The target is a carrier domain-containing protein from Cystobacterineae.

Target sequence: MELNERIGKALRAAGMEDVPRSTSEPLAAYGMDSLLMVLSVAALEKEFSLRISGHEFSESSFESLDTLARWLRRLGAT

Starting nanobody, numbered sequentially along the chain: QVQLQESGGGLVQPGGSLRLSCAASGSNVFFLEEGWYRQVPGKERELVATIMLGGSTDFADSARGRFTISRGNAKNTVYLQMNNLKPEDTAVYYCWSFYIVGSGGETWGQGTQVTVSS

Here is the predicted structure of the unmutated complex.
Amino acid sequence: MELNERIGKALRAAGMEDVPRSTSEPLAAYGMDSLLMVLSVAALEKEFSLRISGHEFSESSFESLDTLARWLRRLGAT
Amino acid sequence: QVQLQESGGGLVQPGGSLRLSCAASGSNVFFLEEGWYRQVPGKERELVATIMLGGSTDFADSARGRFTISRGNAKNTVYLQMNNLKPEDTAVYYCWSFYIVGSGGETWGQGTQVTVSS
């Protein structure tokens, strides 16, 4: 399964009703806020079997699917 | 502004137990990660235990197997249960949290002294 498809699955599980198809679209336009970011981290940890400490957290990672994918690859998602 | 208040520290004999509590108050924020650090005078603060919102935990090697971390039924409280305490566990214990409001941030409590001595 492609990385972006797994990310989209996690975002839907966190509560994002409509995940953008374009990977460059701002996630804020799709409801990404502080609460959804927190829920998304939990869902991403579960999807990728990762621990995503606050030390790794950056709000800019949640700007788009592209930035989120790049960040998750840096954290070891393959 | 978020404020953290520790409680439960004190003097205990080797082999004893203590339960530290951390209560958060202030603005409505969402905590991504919460936990405990400790500091011996003259040394840097070191991680003891943290817990993610999703339940995954991290422990210092010295704490693993002896300490547990949990959240209270009220969402604004985190606990550190410390069992089989040793003199080397003597330190000031600080509650720590990472929260997301705007760009995110971390905050620290004032610290509570734990002393393990005969």
């Amino acid at each position: 399964m492609e990385l972006n498809e797994r990310i989209g699955k996690a975002l839907r599980a966190a509560g994002m009703e409509d995940v953008p198809r374009s990977t460059s679209e701002p996630l804020a336009a799709y409801g990404m806020d502080s609460l959804l970011m927190v829920l998304s981290v939990a869902a991403l940890e579960k999807e990728f079997s990762l621990r995503i400490s606050g030390h790794e957290f950056s709000e800019s990672s949640f700007e788009s699917l592209d930035t989120l994918a790049r960040w998750l690859r840096r954290l070891g998602a393959t | 502004q978020v404020q953290l208040q520790e409680s439960g520290g004190g003097l205990v004999q080797p082999g004893g137990s203590l339960r530290l509590s951390c209560a958060a108050s202030g603005s409505n924020v969402f905590f991504l990660e919460e936990g405990w650090y400790r500091q011996v005078p003259g040394k840097e603060r070191e991680l003891v235990a943290t817990i993610m919102l999703g339940g995954s935990t991290d422990f210092a090697d010295s704490a693993r197997g002896r300490f547990t971390i949990s959240r209270g039924n009220a969402k604004n409280t985190v606990y550190l249960q410390m069992n089989n305490l040793k003199p080397e566990d003597t330190a000031v214990y600080y509650c720590w949290s990472f929260y997301i409001v705007g760009s995110g941030g971390e905050t620290w409590g004032q610290g509570t002294q734990v002393t393990v001595s005969s």

All structures and binding effects described here come from computer prediction, and none has been measured.

## Candidate 1: I100L

Does I100L hurt or help binding to the target? It is predicted to hurt. In the binder's CDR3, I100 rests against target residues S34, M37, V38 and F57. With leucine, the complex has no reliable placement. The two side chains are equally large and both hydrophobic, so the branching pattern may matter here. The starting design remains the running best.

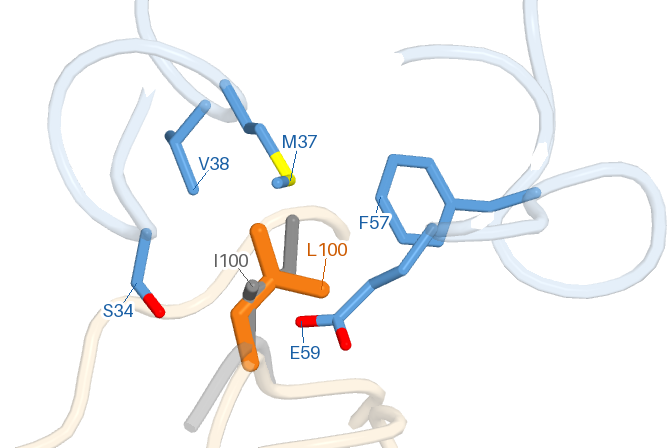
I100L beside target S34, M37, V38, F57 and E59, with the old side chain gray, the new one orange and target residues blue. Here and below, any dashes link polar atoms that lie close in one sampled model; the discussion ignores those that don't recur across predictions.

## Candidate 2: L32A

What happens to binding when the binder carries L32A? It is expected to deteriorate sharply. L32, in CDR1, makes hydrophobic contact with target V41 and F57, whereas the alanine variant cannot be placed with confidence. A lone methyl group is probably too short to cover that nonpolar patch. L32 stays.

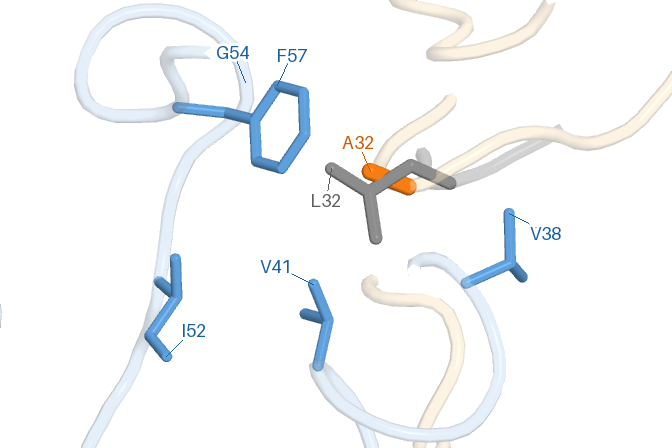
L32A with target V38, V41, I52, G54 and F57.

## Candidate 3: G102N

Does G102N help or hurt? Neither, as predicted binding is about the same. G102, in CDR3, only grazes target S34 and E59, and asparagine finds no lasting partner. The added amide seems to be tolerated without contributing, and the substitution is not kept.

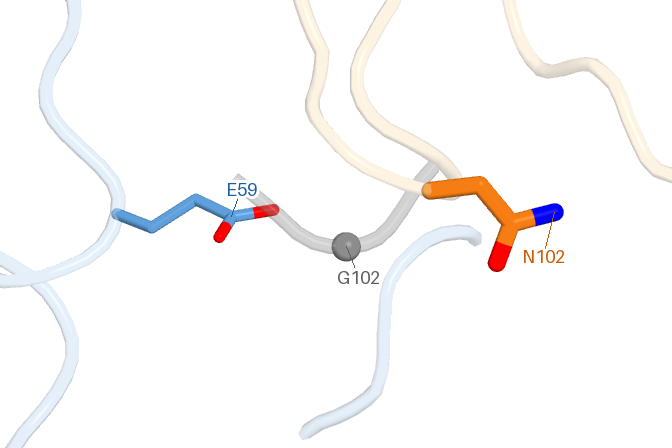
G102N near target E59.

## Candidate 4: F30H

Should we worry that F30H might wreck binding? No, it should enhance it greatly, according to the prediction. F30, in CDR1, lies against L35 and V38 on a target helix. Histidine keeps both contacts and also reaches S34. In CDR3, the backbones of G102 and G104 gain hydrogen bonds to target S34 and E59, respectively.

A smaller, more polar ring may suit this meeting of hydrophobic residues and a serine, and may let CDR3 settle more closely. The F30H design becomes the running best.

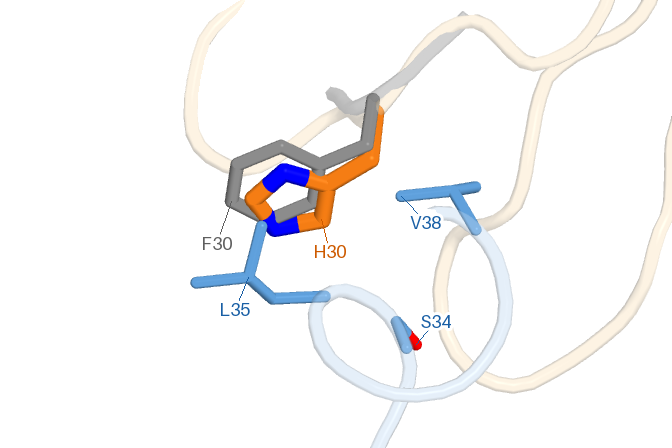
F30H with target S34, L35 and V38.

## Candidate 5: S103G

Is the binder weaker or stronger with S103G? Weaker, in the prediction. In the running best, S103 of CDR3 sits against target E59. Glycine makes a backbone hydrogen bond to E59 instead, but the bonds from binder G102 to target S34 and from binder G104 to target E59 disappear. Three consecutive glycines may leave the loop too flexible to hold them. S103 stays.

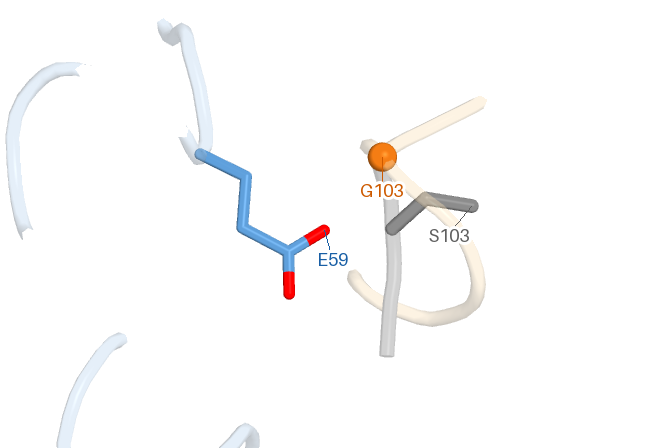
S103G beside target E59.

## Candidate 6: D58E

Is complex formation favoured or disfavoured by D58E? Neither, since the computed outcome hardly changes. D58, in CDR2, touches target R51. The longer glutamate keeps that contact and adds a salt bridge, while binder G104 loses its backbone hydrogen bond to target E59. The gain and loss may offset each other, and D58 is retained.

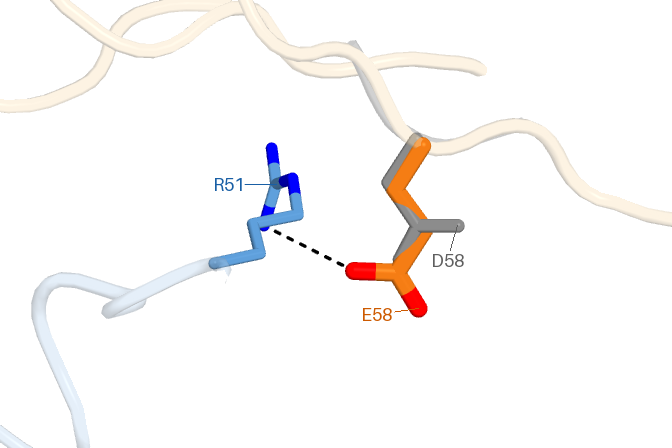
D58E beside target R51.

## Candidate 7: I100N

Is I100N a hindrance or a help to binding? A large hindrance, the prediction says. Asparagine holds none of isoleucine's contacts with target S34, M37, V38 and F57, and the binder shifts so that its Y99 meets S34, V38 and F57 instead. Binder H30 loses target S34 and V38, and binder E33 loses its hydrogen bond to target S53. A polar amide appears poorly suited to this mostly hydrophobic patch, so I100 stays.

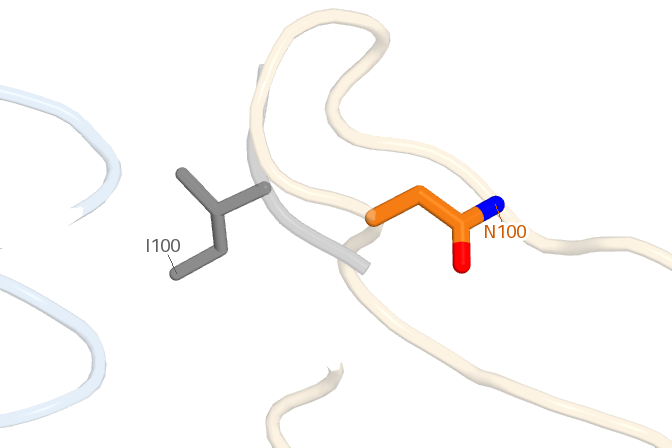
I100N, with the old binder laid onto the new pose and no target residue close enough to be drawn.

## Candidate 8: L32A

What becomes of binding when L32A joins H30? It probably deteriorates a great deal, going by the model. Leucine's contacts with target V41 and F57 again give way to an uncertain placement. The gain from H30 apparently cannot make up for trimming this side chain, and the running best is unchanged.

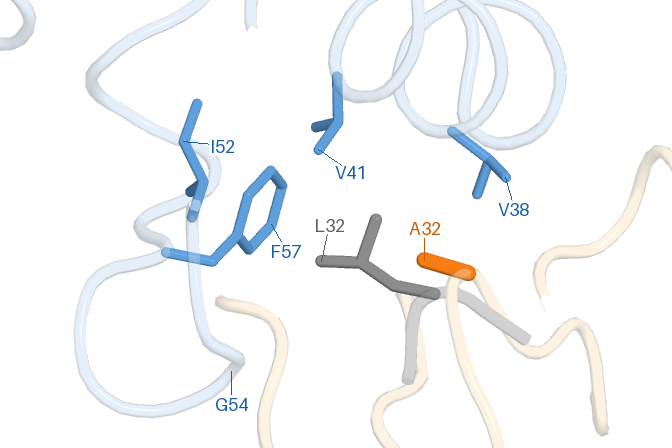
L32A with target V38, V41, I52, G54 and F57.

## Candidate 9: F98Y

Does F98Y help or hurt? It hurts predicted binding. F98, in CDR3, lies against target G54 and F57, and tyrosine touches the same pair, so the contacts do not explain the drop. One possibility is that the added hydroxyl is partly buried without a hydrogen-bonding partner. F98 stays.

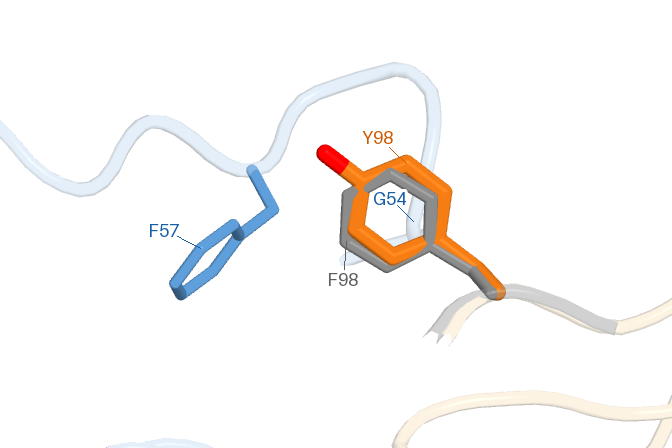
F98Y with target G54 and F57.

## Candidate 10: L32I

Is there reason to fear for binding with L32I? Yes, it is predicted to worsen greatly. Leucine meets target V41 and F57, but isoleucine yields no dependable binding arrangement. Size and hydrophobicity are preserved, which suggests that the site also needs leucine's shape, with its branch farther from the backbone. The substitution is dropped.

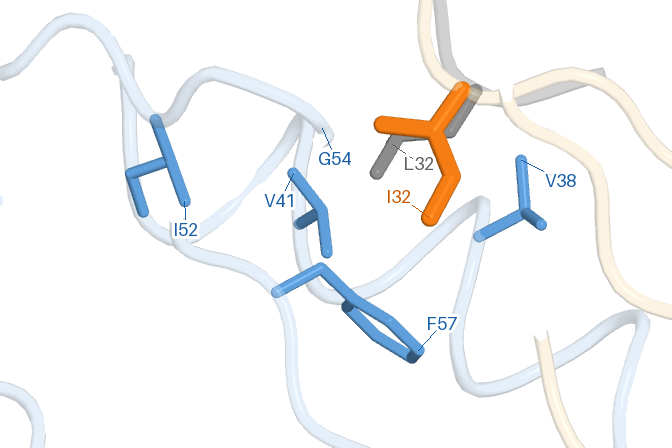
L32I with target V38, V41, I52, G54 and F57.

## Candidate 11: M52R

Does M52R make the binder weaker or stronger? Much weaker, as modelled. M52, in CDR2, spans target E45, R51, I52 and S53. Arginine still touches R51 and I52 and forms a salt bridge with E45, but it places a positive charge close to R51.

Binder D58 gains a salt bridge to target R51, while binder E33 loses its own and binder T50 loses its hydrogen bond to that residue. The bond from binder G104 to target E59 also goes. Repulsion probably disturbs the network around R51 by more than the new pairs repay. M52 stays.

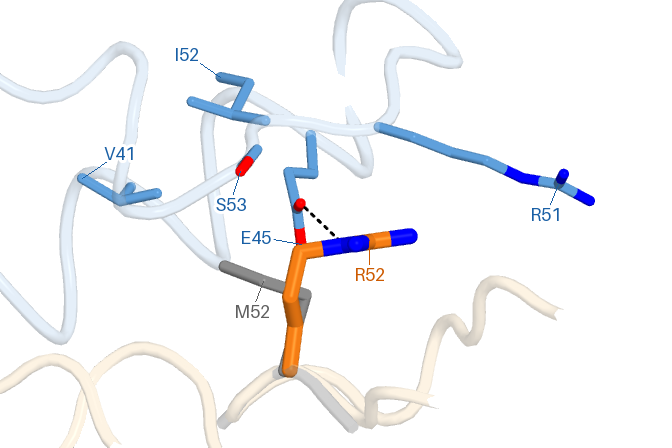
M52R with target V41, E45, R51, I52 and S53.

## Candidate 12: I100F

Does I100F favour or disfavour the complex? It strongly disfavours it in the prediction. Phenylalanine keeps isoleucine's contacts with target V38 and F57 but loses S34 and M37, and binder H30 comes away from target V38. The ring is hydrophobic, but is probably too bulky and flat for this spot. I100 is retained.

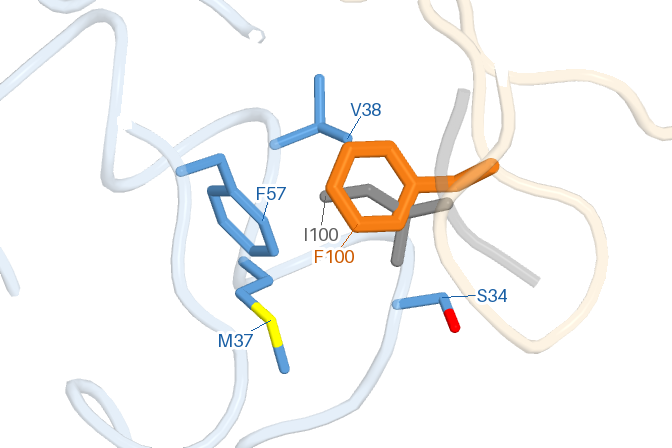
I100F with target S34, M37, V38 and F57.

## Candidate 13: T57D

Does T57D hurt or help the binder's hold on the target? It is predicted to help. Binder position 57, in CDR2, only brushes target R51 with either side chain, so direct contacts do not account for the gain. A negative charge near that arginine may provide attraction at a distance. T57D joins F30H in the running best.

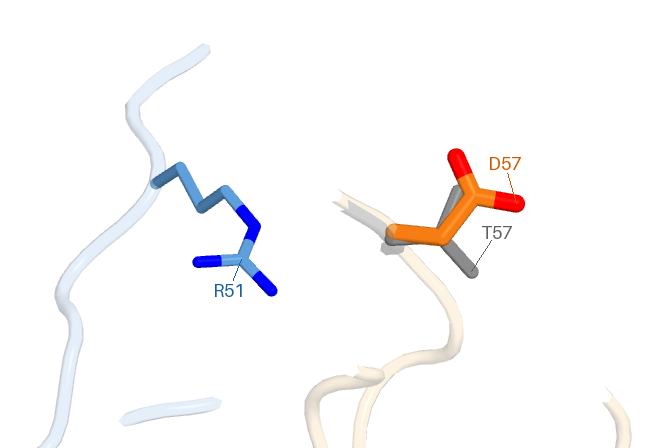
T57D near target R51.

## Candidate 14: I100L

What happens to binding with I100L now that H30 and D57 are present? It is expected to deteriorate. In the running best, I100 touches target S34, V38 and F57. Leucine touches these and M37 too, so lost contacts are not the explanation. Isoleucine's branch near the backbone may fit better or help shape CDR3. I100 stays.

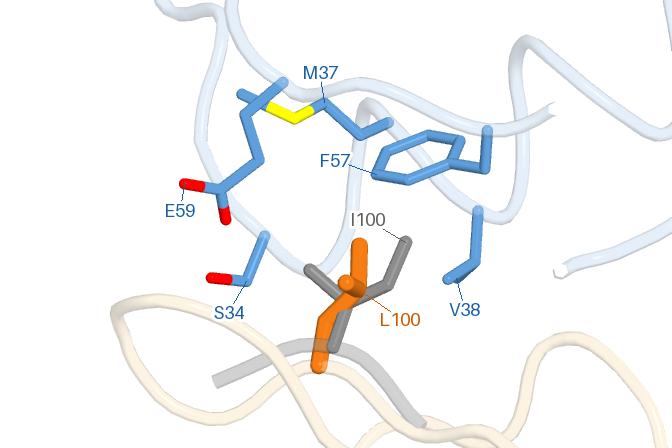
I100L with target S34, M37, V38, F57 and E59.

## Candidate 15: F98I

Does F98I help or hurt? It hurts badly, by the prediction. Phenylalanine touches target G54 and F57, while isoleucine keeps G54 and trades F57 for H55. Binder L32 gains contact with target G54, but hydrogen bonds are lost from binder Y37 to target H55, from the T50 backbone to target R51, and from the G102 backbone to target S34. The flat ring probably helps seat the wider interface, and it is kept.

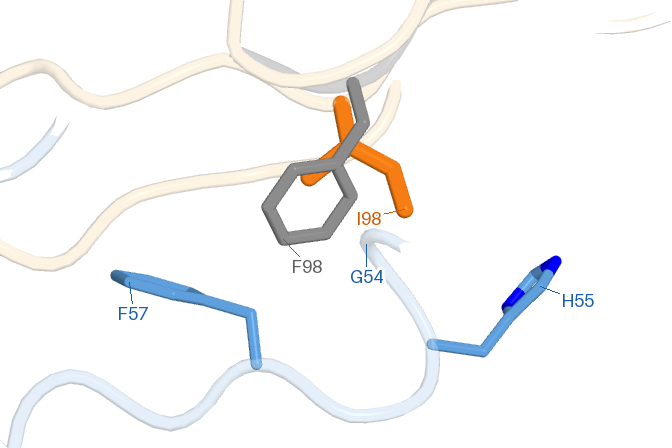
F98I with target G54, H55 and F57.

## Candidate 16: I51M

Should we be concerned that I51M might spoil binding? Yes, it is predicted to worsen. Binder I51, in CDR2, has only marginal contact with target R51, as does methionine, so the interface offers no clear cause. Isoleucine may support the loop from within better than a flexible, unbranched chain does. I51 stays.

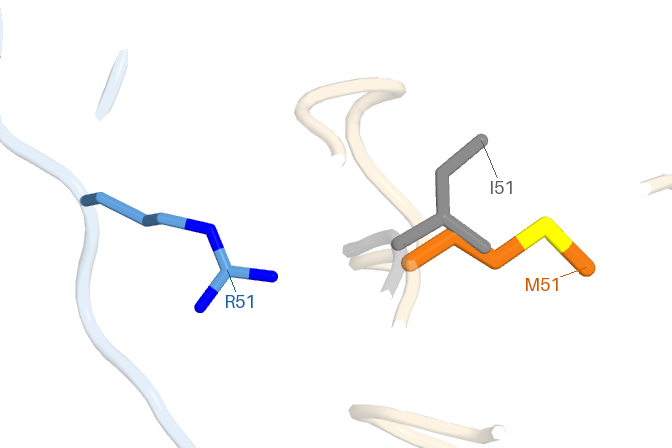
Binder substitution I51M near target R51.

## Candidate 17: V101A

Is binding weaker or stronger with V101A? Much stronger, as computed. Valine and alanine at this CDR3 position both just skim target S34, but neighbouring binder residue I100 regains contact with target M37. That contact alone may not explain so large a gain. Removing valine's branch perhaps lets the loop adopt a better-fitting shape. V101A joins F30H and T57D in the running best.

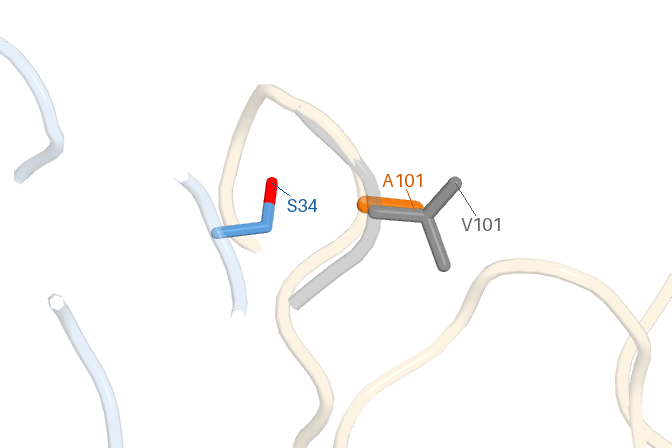
V101A near target S34.

## Candidate 18: F98I

With A101 in place, is complex formation favoured or disfavoured by F98I? It is predicted to be heavily disfavoured. Isoleucine again keeps target G54 and exchanges F57 for H55. The hydrogen bonds from binder Y37 to target H55 and from the T50 backbone to target R51 are lost again, along with binder S103's contact with target E59. The repeated pattern supports a need for the ring, and F98 stays.

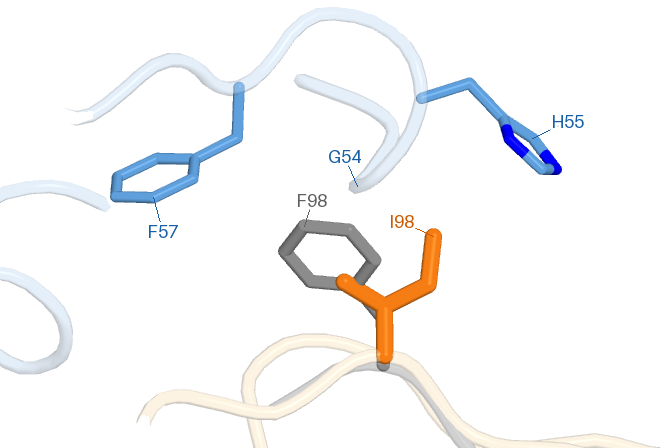
F98I with target G54, H55 and F57.

## Candidate 19: L32N

Does L32N hurt or help binding? It is expected to hurt severely. L32 now touches target V38, V41 and F57, and with asparagine the binder has no well-defined position on the target. Asparagine branches as leucine does, but its polar amide is probably a poor match for three hydrophobic neighbours. L32 stays.

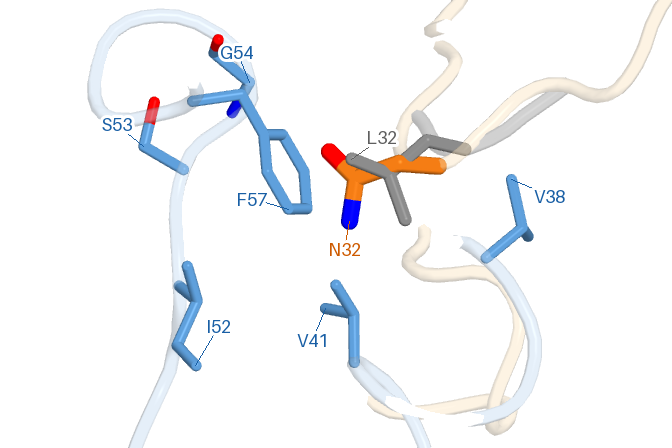
L32N with target V38, V41, I52, S53, G54 and F57.

## What the target wants

The best design overall is F30H+T57D+V101A. Its interface is predicted with confidence, and its computed binding is far better than that of the starting design.

Final sequence: QVQLQESGGGLVQPGGSLRLSCAASGSNVHFLEEGWYRQVPGKERELVATIMLGGSDDFADSARGRFTISRGNAKNTVYLQMNNLKPEDTAVYYCWSFYIAGSGGETWGQGTQVTVSS

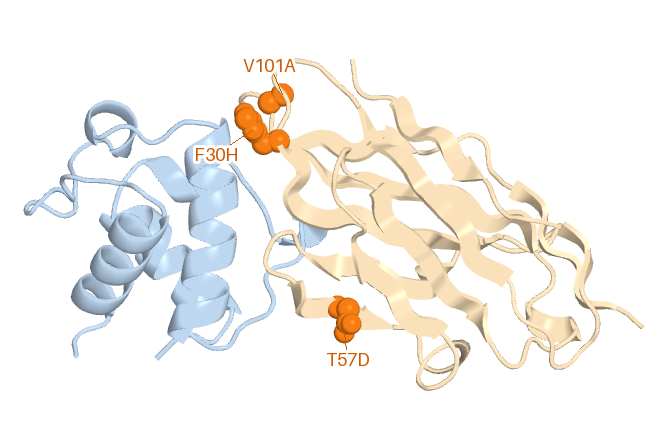
The whole final complex, with the target pale blue, the binder pale orange and the side chains that differ from the start as orange spheres.

The predictions favour closely fitting hydrophobic side chains over target M37, V38, V41 and F57. Binder L32, F98 and I100 carry this region, and every replacement tried fares worse, even close relatives. They are best kept as leucine, phenylalanine and isoleucine, respectively. At the edge, beside target S34 and L35, histidine is preferred to phenylalanine at binder position 30.

Around target R51, the predictions favour acidic and neutral partners. Binder E33 forms a salt bridge, T50 and the D57 backbone supply hydrogen bonds, and M52 and D58 lie alongside. Binder Y37 and W96 meet target H55, and binder L53 meets target V38, though these three were never varied.

In CDR3, the predictions favour a small alanine at 101 and serine over glycine at 103, with the G102 and G104 backbones bonding to target S34 and E59. They argue against polar or reshaped side chains in the hydrophobic centre, a positive charge at binder position 52, and methionine at binder position 51. An extra salt bridge or contact does not by itself improve predicted binding, so check what the rest of the interface gives up for it.